User: The target is thymidylate kinase from a Nitrospinota bacterium.

Target sequence: MCVWNEGRKGGGVFIVIEGLDGAGKSTQADMLVERLKKSSFDAVKLKEPTNGRWGTEIRRIAEEGREHLSPDEEAELFIKDREEDSRLNIIPALSAGKIVVMDRYINSNAAYQGALGLEPEMIFKKNAGFPQPDAVFFLELTPEEGLRRVNQRGAANAGFEKIDYLKKVHDIFNGDAGGFKKMIRIDALKPPEKIAEIVWQNVAPLLKK

Starting minibinder sequence: NAALRAEVLRRLDNRAEALISMLFPGDDDPRERRRVEREYRRIRRRFARRVARMTPAELRALLRRQ

In silico complex, binder last:
């Protein structure tokens, strides 16, 4: 069993950063890890999907098409990836007393796969046995601004009609499912340094020295 | 038929966006993201040509599978 939520034995702290593409999640994760290390905490940055076996399979399916998998079958790949990540990376780090900063976690699955028609509460239920974060930050950005930022980097393909889908994802992140209500929401239009300070203000009380 | 074909392609695009967005959290591997997006566009073009040749019954069968 890979379940670990209440009573973390090693004293680690588990922080998650969520948001749409272009919101600055990786930047904020990097800034937080750097600040933790400068404050003499043992911090690691993780991301999901991982680069492990199941994350590699997810990449292969994205490249080769997935007309043969149901949405439920695709969602199971993320669960398998999370099981492996929890067992090999998250739980050992938390048990060793580390501060884990995760770039994208369960809430992304609930929002993105919810927008494909799966029920967000069922996704949260299926993931209830995995490590639960001490804090989840949501970098709030409109789908339009997120797409604009991604397009400025030259990464986006405007021919996908992404905006309607991303609006659904955004609406679900703002919905009433329990996991979304617990997020600490931060305006991603703020300068990165101000976002980082808000994150720190919420993380610092969770730390023990 | 045009409406059915458009809906089939829209659903494929939405599922691709979900996978690519979760694979690439947006900030830290733009070359790999672009590579995956290029491969998807190639596959999507091929699939669109197949869809263009499908009967309404075949299109409805695809939509039922989601």

Advisor: All structures and effects on binding here are computed, reflecting a structure prediction model's assessment of the interface rather than any measurement.

User: What does E32F do in the binder's second helix?

Advisor: E32F is predicted to bind far worse than the starting design. The binder's Glu32 sits near the target's Glu63, so removing its negative charge looks reasonable, yet with phenylalanine the binder can no longer be placed reliably on the target. That leaves no trustworthy contacts to explain the loss, and the starting design stays.

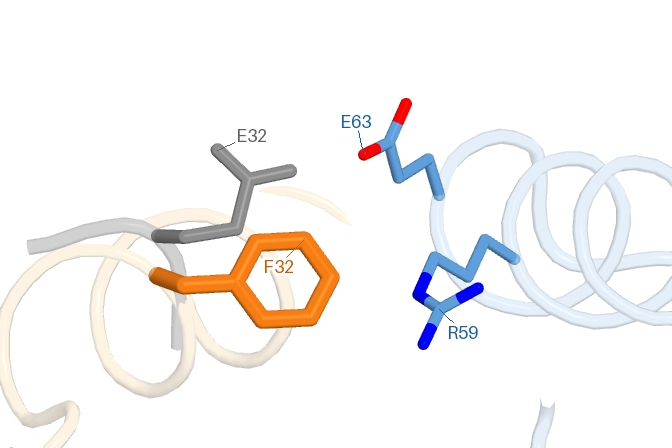
E32F near the target's Arg59 and Glu63, with the old side chain in gray, the new one in orange and target residues in blue. These views use one predicted model apiece and draw its polar contacts as dashes; only those that persist from model to model count as bonds in the text.

User: What about E39K, further along that helix?

Advisor: Predicted affinity rises with E39K. The binder's Glu39 lies against the target's Glu63, and lysine keeps that contact while adding a salt bridge. Removing one of two neighboring acids probably helps, although the new charge pair and shifts around the binder's Ser21 and Met22 could also contribute. This mutant becomes the best design so far.

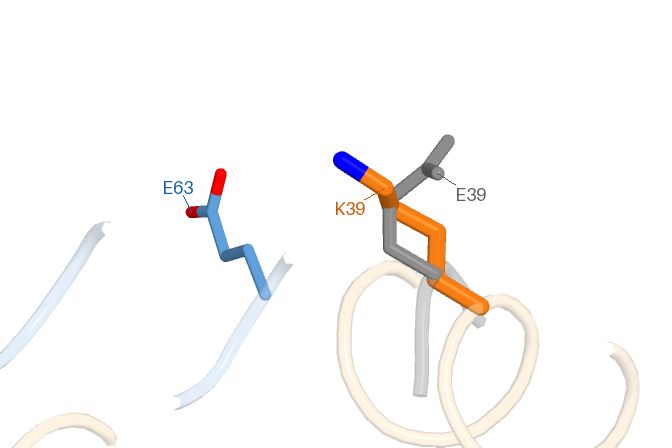
E39K beside the target's Glu63.

User: How does E17L/Y40Q fare on top of that?

Advisor: The pair leaves predicted affinity about the same. In the first helix, the binder's Glu17 touches the target's Tyr165 and Leu166, whereas leucine touches Lys162 and Tyr165. In the second, binder position 40 trades aromatic packing against the target's Phe160 for a hydrogen bond to the backbone of its Ala62. The mutations could each be neutral or could cancel, and the pair is not kept.

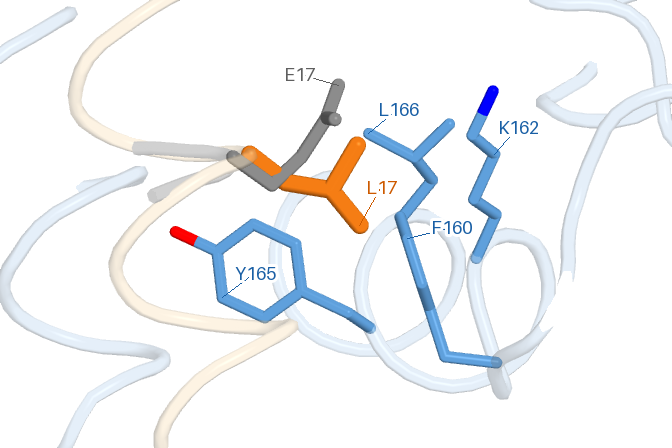
E17L with the target's Phe160, Lys162, Tyr165 and Leu166.

User: And D28E, in the loop between those helices?

Advisor: D28E is predicted to bind about as well as the best design so far. The binder's Asp28 hydrogen-bonds to the target's Ser26 but also sits near its negatively charged Asp103. The longer glutamate finds no lasting partner, so it may give up an attraction and a repulsion together. The binder keeps Asp28.

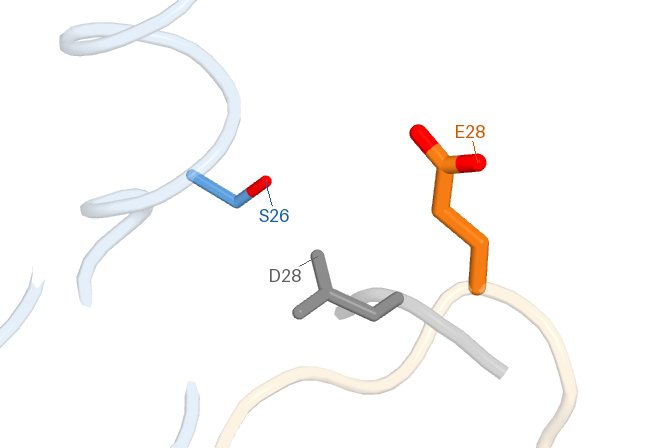
D28E near the target's Ser26.

User: What happens with D13Y/L19K in the first helix?

Advisor: This mutant is predicted to destabilize the complex severely and is dropped. Beforehand, the binder's Asp13 only grazes the target's Phe160, while its Leu19 nestles among the target's Ile61, Ala62, Glu74 and Phe78. A charge in that largely hydrophobic patch is a plausible cause, but the mutant has no dependable modelled arrangement, and the two mutations cannot be separated.

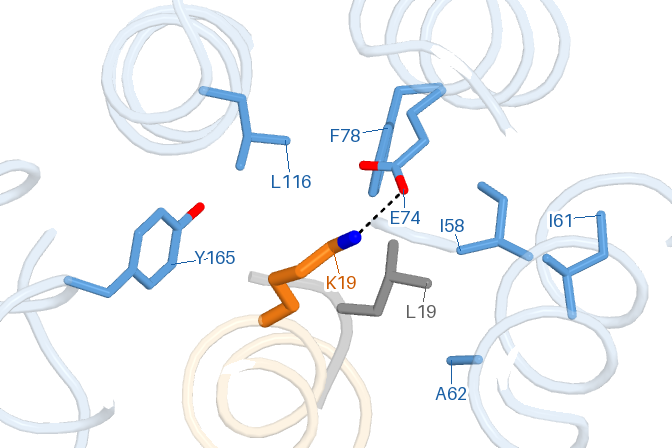
L19K amid target residues including Ile61, Ala62, Glu74 and Phe78.

User: What does R41S do in the second helix?

Advisor: Predicted binding is essentially unchanged by R41S. The binder's Arg41 just skims the target's Ala156, Asn157 and Gly159, and serine makes no persistent contact, which suggests that the long side chain contributes little. The binder's loop picks up contacts with the target's Gly22, Gly24 and Ser26 without evident benefit, and the mutation is left out.

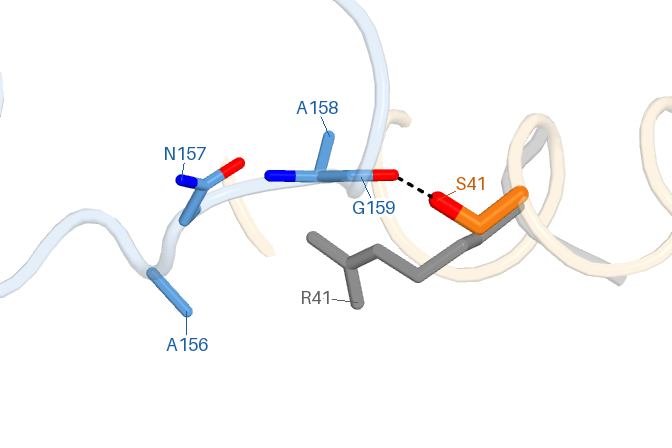
R41S alongside the target's Ala156, Asn157, Ala158 and Gly159.

User: What about E17L by itself?

Advisor: Alone, E17L is predicted to bind better. Contact again moves from the target's Tyr165 and Leu166 to its Lys162 and Tyr165, and leucine probably suits the aromatic ring and the lysine's hydrocarbon stem better than glutamate does. The binder's Pro25 also gains a backbone hydrogen bond with the target's Gly22. The result suggests that Y40Q offset this benefit earlier. E17L joins E39K in the best design so far.

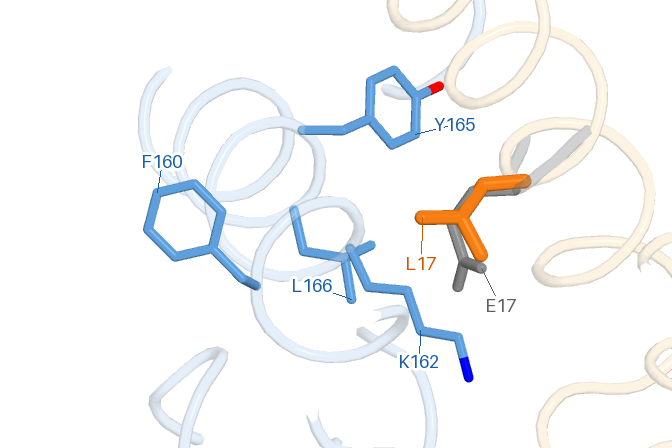
E17L beside the target's Phe160, Lys162, Tyr165 and Leu166.

User: How does A18T, next door, turn out?

Advisor: A18T brings a large predicted loss. The binder's Ala18 rests against the target's Tyr165, while threonine hydrogen-bonds to that residue and reaches the target's Tyr112 and Leu116. Despite those additions, the backbone bond from the binder's Pro25 disappears. A branched side chain may crowd this spot, and threonine is generally less comfortable in a helix than alanine. Alanine stays.

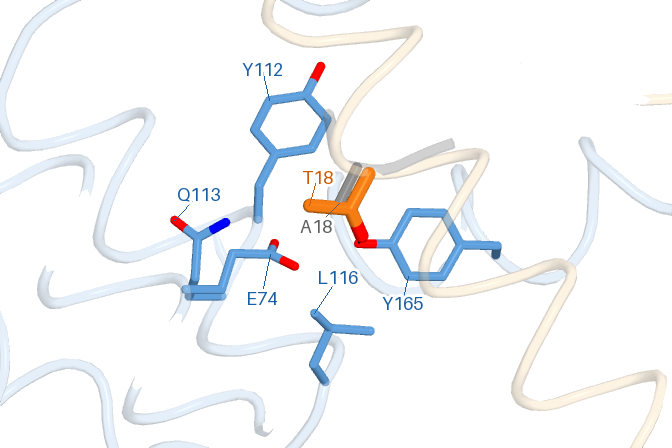
A18T among the target's Glu74, Tyr112, Gln113, Leu116 and Tyr165.

User: And R10A, earlier in the same helix?

Advisor: Predicted affinity falls with R10A, so it is not adopted. Neither arginine nor alanine holds a consistent contact with the target in this comparison, so the contacts do not explain the result.

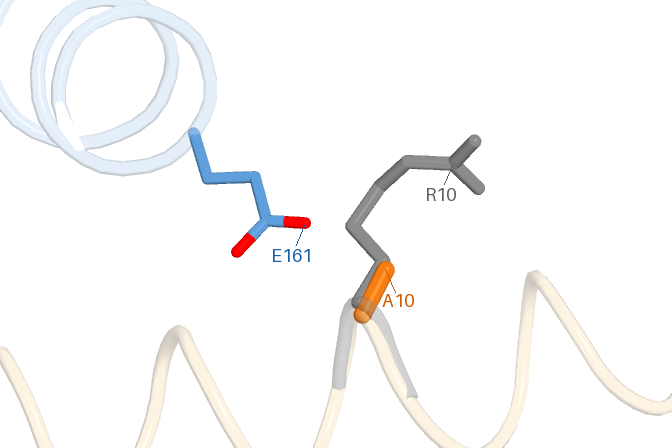
R10A with the target's Glu161.

User: What comes of F24Y/Q66M?

Advisor: F24Y/Q66M is predicted to stabilize the complex. In the binder's loop, Phe24 leans on the target's Arg59, whereas tyrosine, with its added hydroxyl, hydrogen-bonds to the target's Glu63. At the binder's C-terminus, glutamine and methionine alike only brush the target's Pro71, and the binder's Arg15 gains contacts with the target's Ser70 and Pro71. The tyrosine bond is an appealing explanation, but neither mutation is tested alone. Both enter the best design so far.

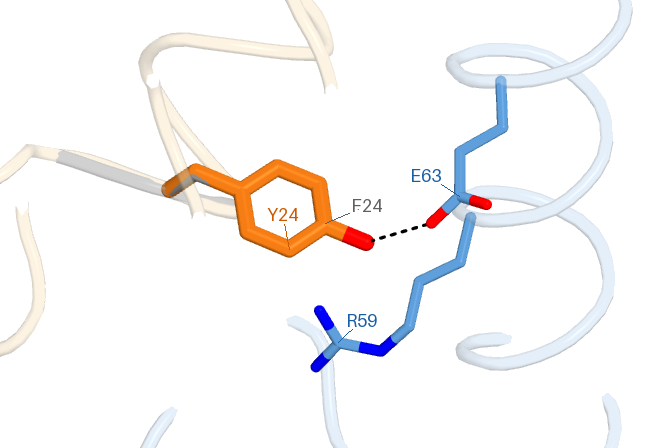
F24Y with the target's Arg59 and Glu63.

User: How does N14G/E37L compare with that design?

Advisor: It is predicted to bind much worse and is discarded. The binder's Asn14 lies against the target's Tyr165, which glycine scarcely reaches. The binder's Glu37 forms a salt bridge with the target's Lys162, while leucine makes only glancing contact with its Ala156 and Phe160. Lost packing, the lost charge pair and glycine's tendency to loosen a helix could all contribute.

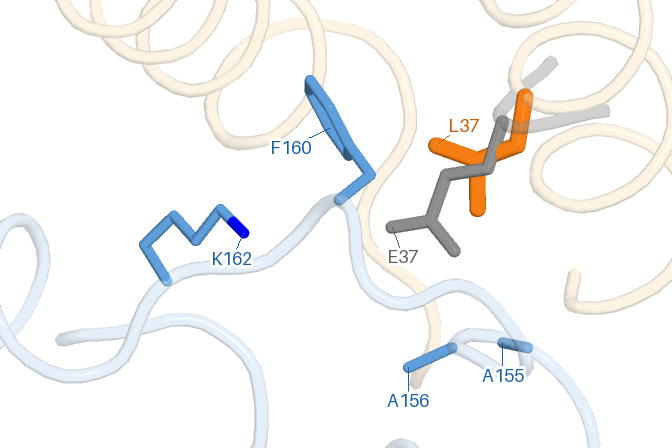
E37L near the target's Ala155, Ala156, Phe160 and Lys162.

User: What is the effect of L17A/L19R?

Advisor: The result is a predicted loss. The binder's Leu17 spans the target's Lys162, Tyr165 and Leu166, but alanine retains only Tyr165. At binder position 19, arginine still touches the target's Ile61 and Ala62 but leaves Phe78 and pairs with Glu74. The binder's Arg15 loses its own bridge to that glutamate, so the mutant may simply swap one salt bridge for another while sacrificing hydrophobic contact. Both leucines stay.

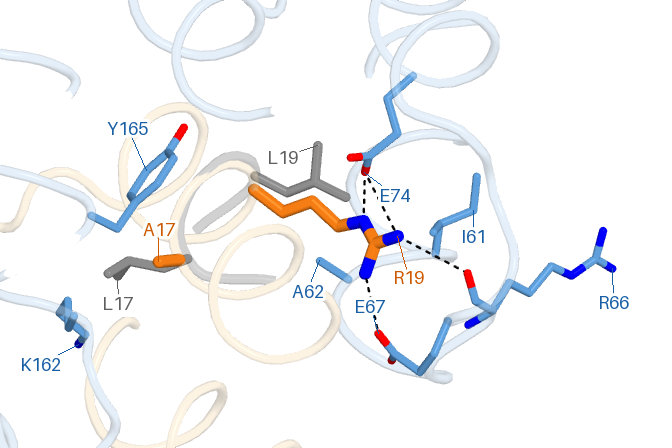
L17A/L19R with target residues including Ile61, Ala62, Glu74, Lys162 and Tyr165.

User: What about R15P in the first helix?

Advisor: R15P is predicted to destabilize the complex. The binder's Arg15 hydrogen-bonds to the backbone of the target's Leu69 and Ser70, lies against Pro71 and Leu116, and forms a salt bridge with Glu74. Of these, proline keeps only the Leu116 contact. The missing polar network probably matters, and proline may also distort the helix. Arginine is retained.

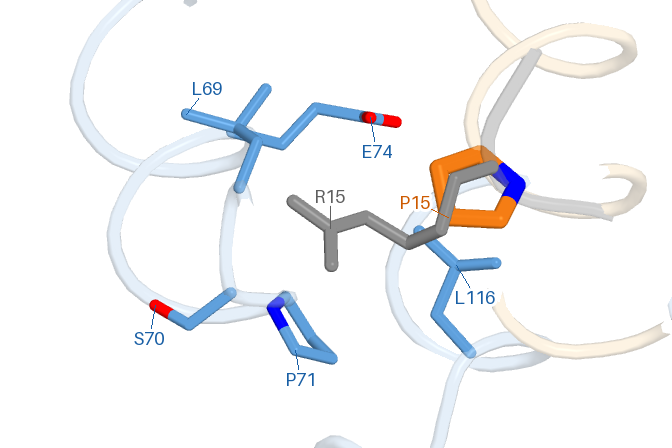
R15P beside the target's Leu69, Ser70, Pro71, Glu74 and Leu116.

User: And R34T in the second helix?

Advisor: Predicted affinity holds steady with R34T. The binder's Arg34 makes only marginal contact with the target's Arg153, and threonine is similarly loose against its Gln152. The position appears peripheral, and the mutation is not carried forward.

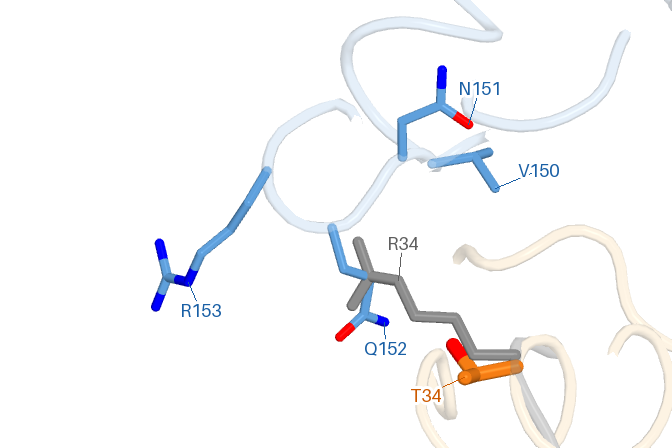
R34T near the target's Val150, Asn151, Gln152 and Arg153.

User: What does K39Q do?

Advisor: K39Q gives no clear predicted gain or loss. The binder's Lys39 forms a salt bridge with the target's Glu63, while neutral glutamine simply rests against it. Since the bridge seems dispensable, the earlier benefit of E39K probably owes more to removing a negative charge than to adding a positive one. Lysine remains in the best design so far.

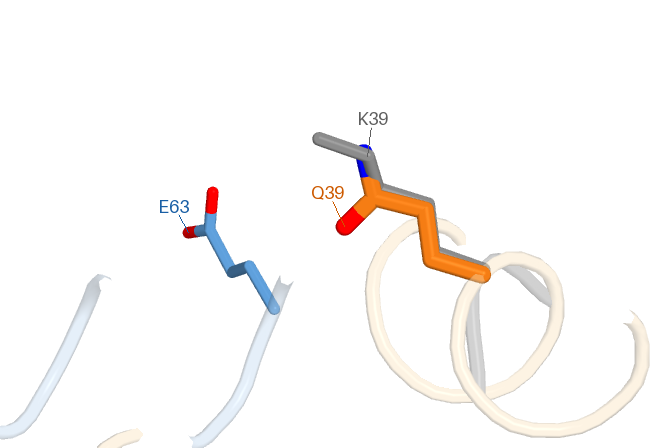
K39Q next to the target's Glu63.

User: How does N14V/R65E fare?

Advisor: This mutant is predicted to bind worse. At binder position 14, valine touches the target's Tyr165 as asparagine does. In the third helix, the binder's Arg65 hydrogen-bonds to the backbone of the target's His68 and pairs with its Glu73, and glutamate loses both interactions. Reversing the charge near an acidic residue is the more visible explanation, though a cost from valine cannot be excluded. Neither mutation is kept.

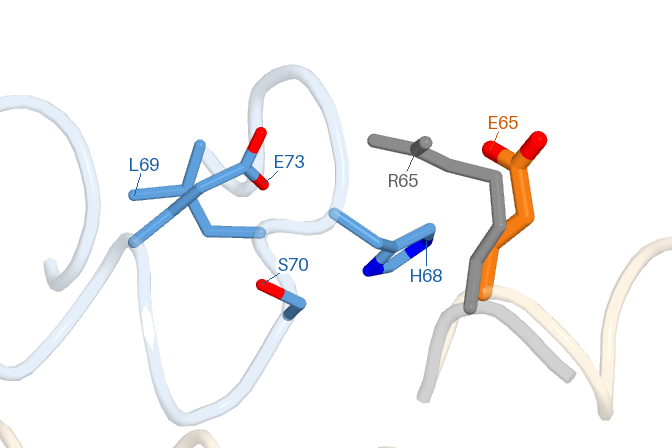
R65E with the target's His68, Leu69, Ser70 and Glu73.

User: What happens with F47Y in the second helix?

Advisor: F47Y makes little difference to predicted binding. The binder's Phe47 lies against the target's Glu67, whereas tyrosine settles on no target residue. That packing therefore seems to count for little, and the best design so far is unchanged.

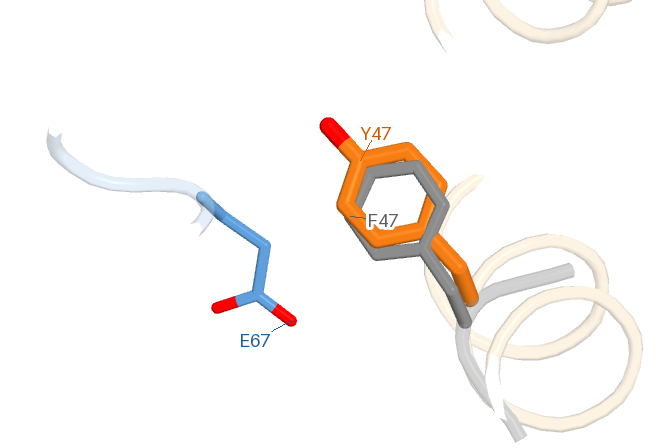
F47Y near the target's Glu67.

User: And P25L in the loop?

Advisor: Predicted affinity falls sharply with P25L, so proline stays. The binder's Pro25 shares a backbone hydrogen bond with the target's Gly22, while leucine has no stable contact. The binder's Asp27 also loses its bond to the backbone of the target's Gly24. Proline's rigid ring probably holds the loop in a shape that presents these groups to the target.

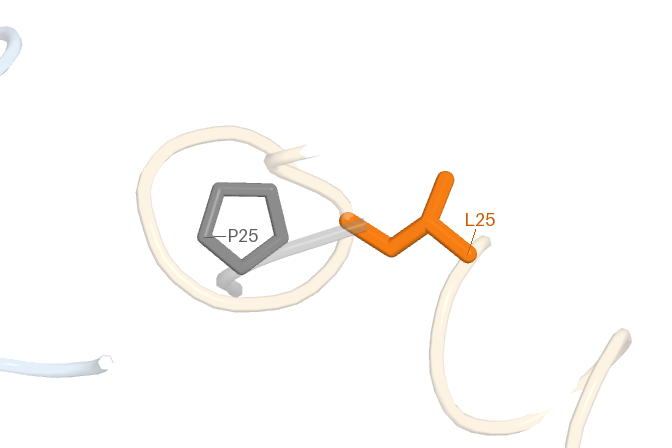
P25L, with the old binder laid onto the new pose and no target residue close enough to be drawn.

User: Which design is best overall?

Advisor: The best carries E17L/F24Y/E39K/Q66M. It is predicted to bind far better than the starting design, with a confidently modelled interface.

Final sequence: NAALRAEVLRRLDNRALALISMLYPGDDDPRERRRVERKYRRIRRRFARRVARMTPAELRALLRRM

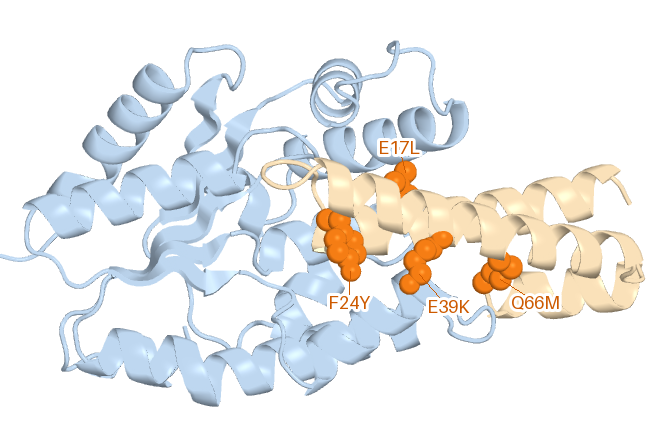
The whole final complex, with the target in pale blue, the binder in pale orange and the side chains that differ from the start as orange spheres.

User: What does this target want from a binder?

Advisor: The predictions favor a first helix that combines hydrophobic packing with a polar anchor. That means leucine at binder position 17 against the target's Tyr165, a small alanine at 18, and arginine at 15 reaching the target's Glu74 and nearby backbone. Leucine at 19 appears to suit the patch around the target's Phe78, although its replacements come only in double mutants. The binder's Ser21, Met22 and Leu23 also line the interface but are untested.

In the binder's loop, the predictions favor Pro25, with Asp27 bonding to the target's backbone from Gly22 to Lys25. Near the target's Glu63, they prefer lysine or glutamine to an acid at binder position 39, and possibly a hydrogen-bonding tyrosine at 24. Double mutants also hint at keeping the binder's Glu37 and Arg65 for their salt bridges to the target's Lys162 and Glu73, respectively.

Binder positions 28, 34, 41 and 47 tolerate the substitutions tried. The predictions argue against proline at 15, threonine at 18, leucine at 25 and probably a positive charge at 19. They also disfavor R10A and E32F, for reasons the contacts do not reveal.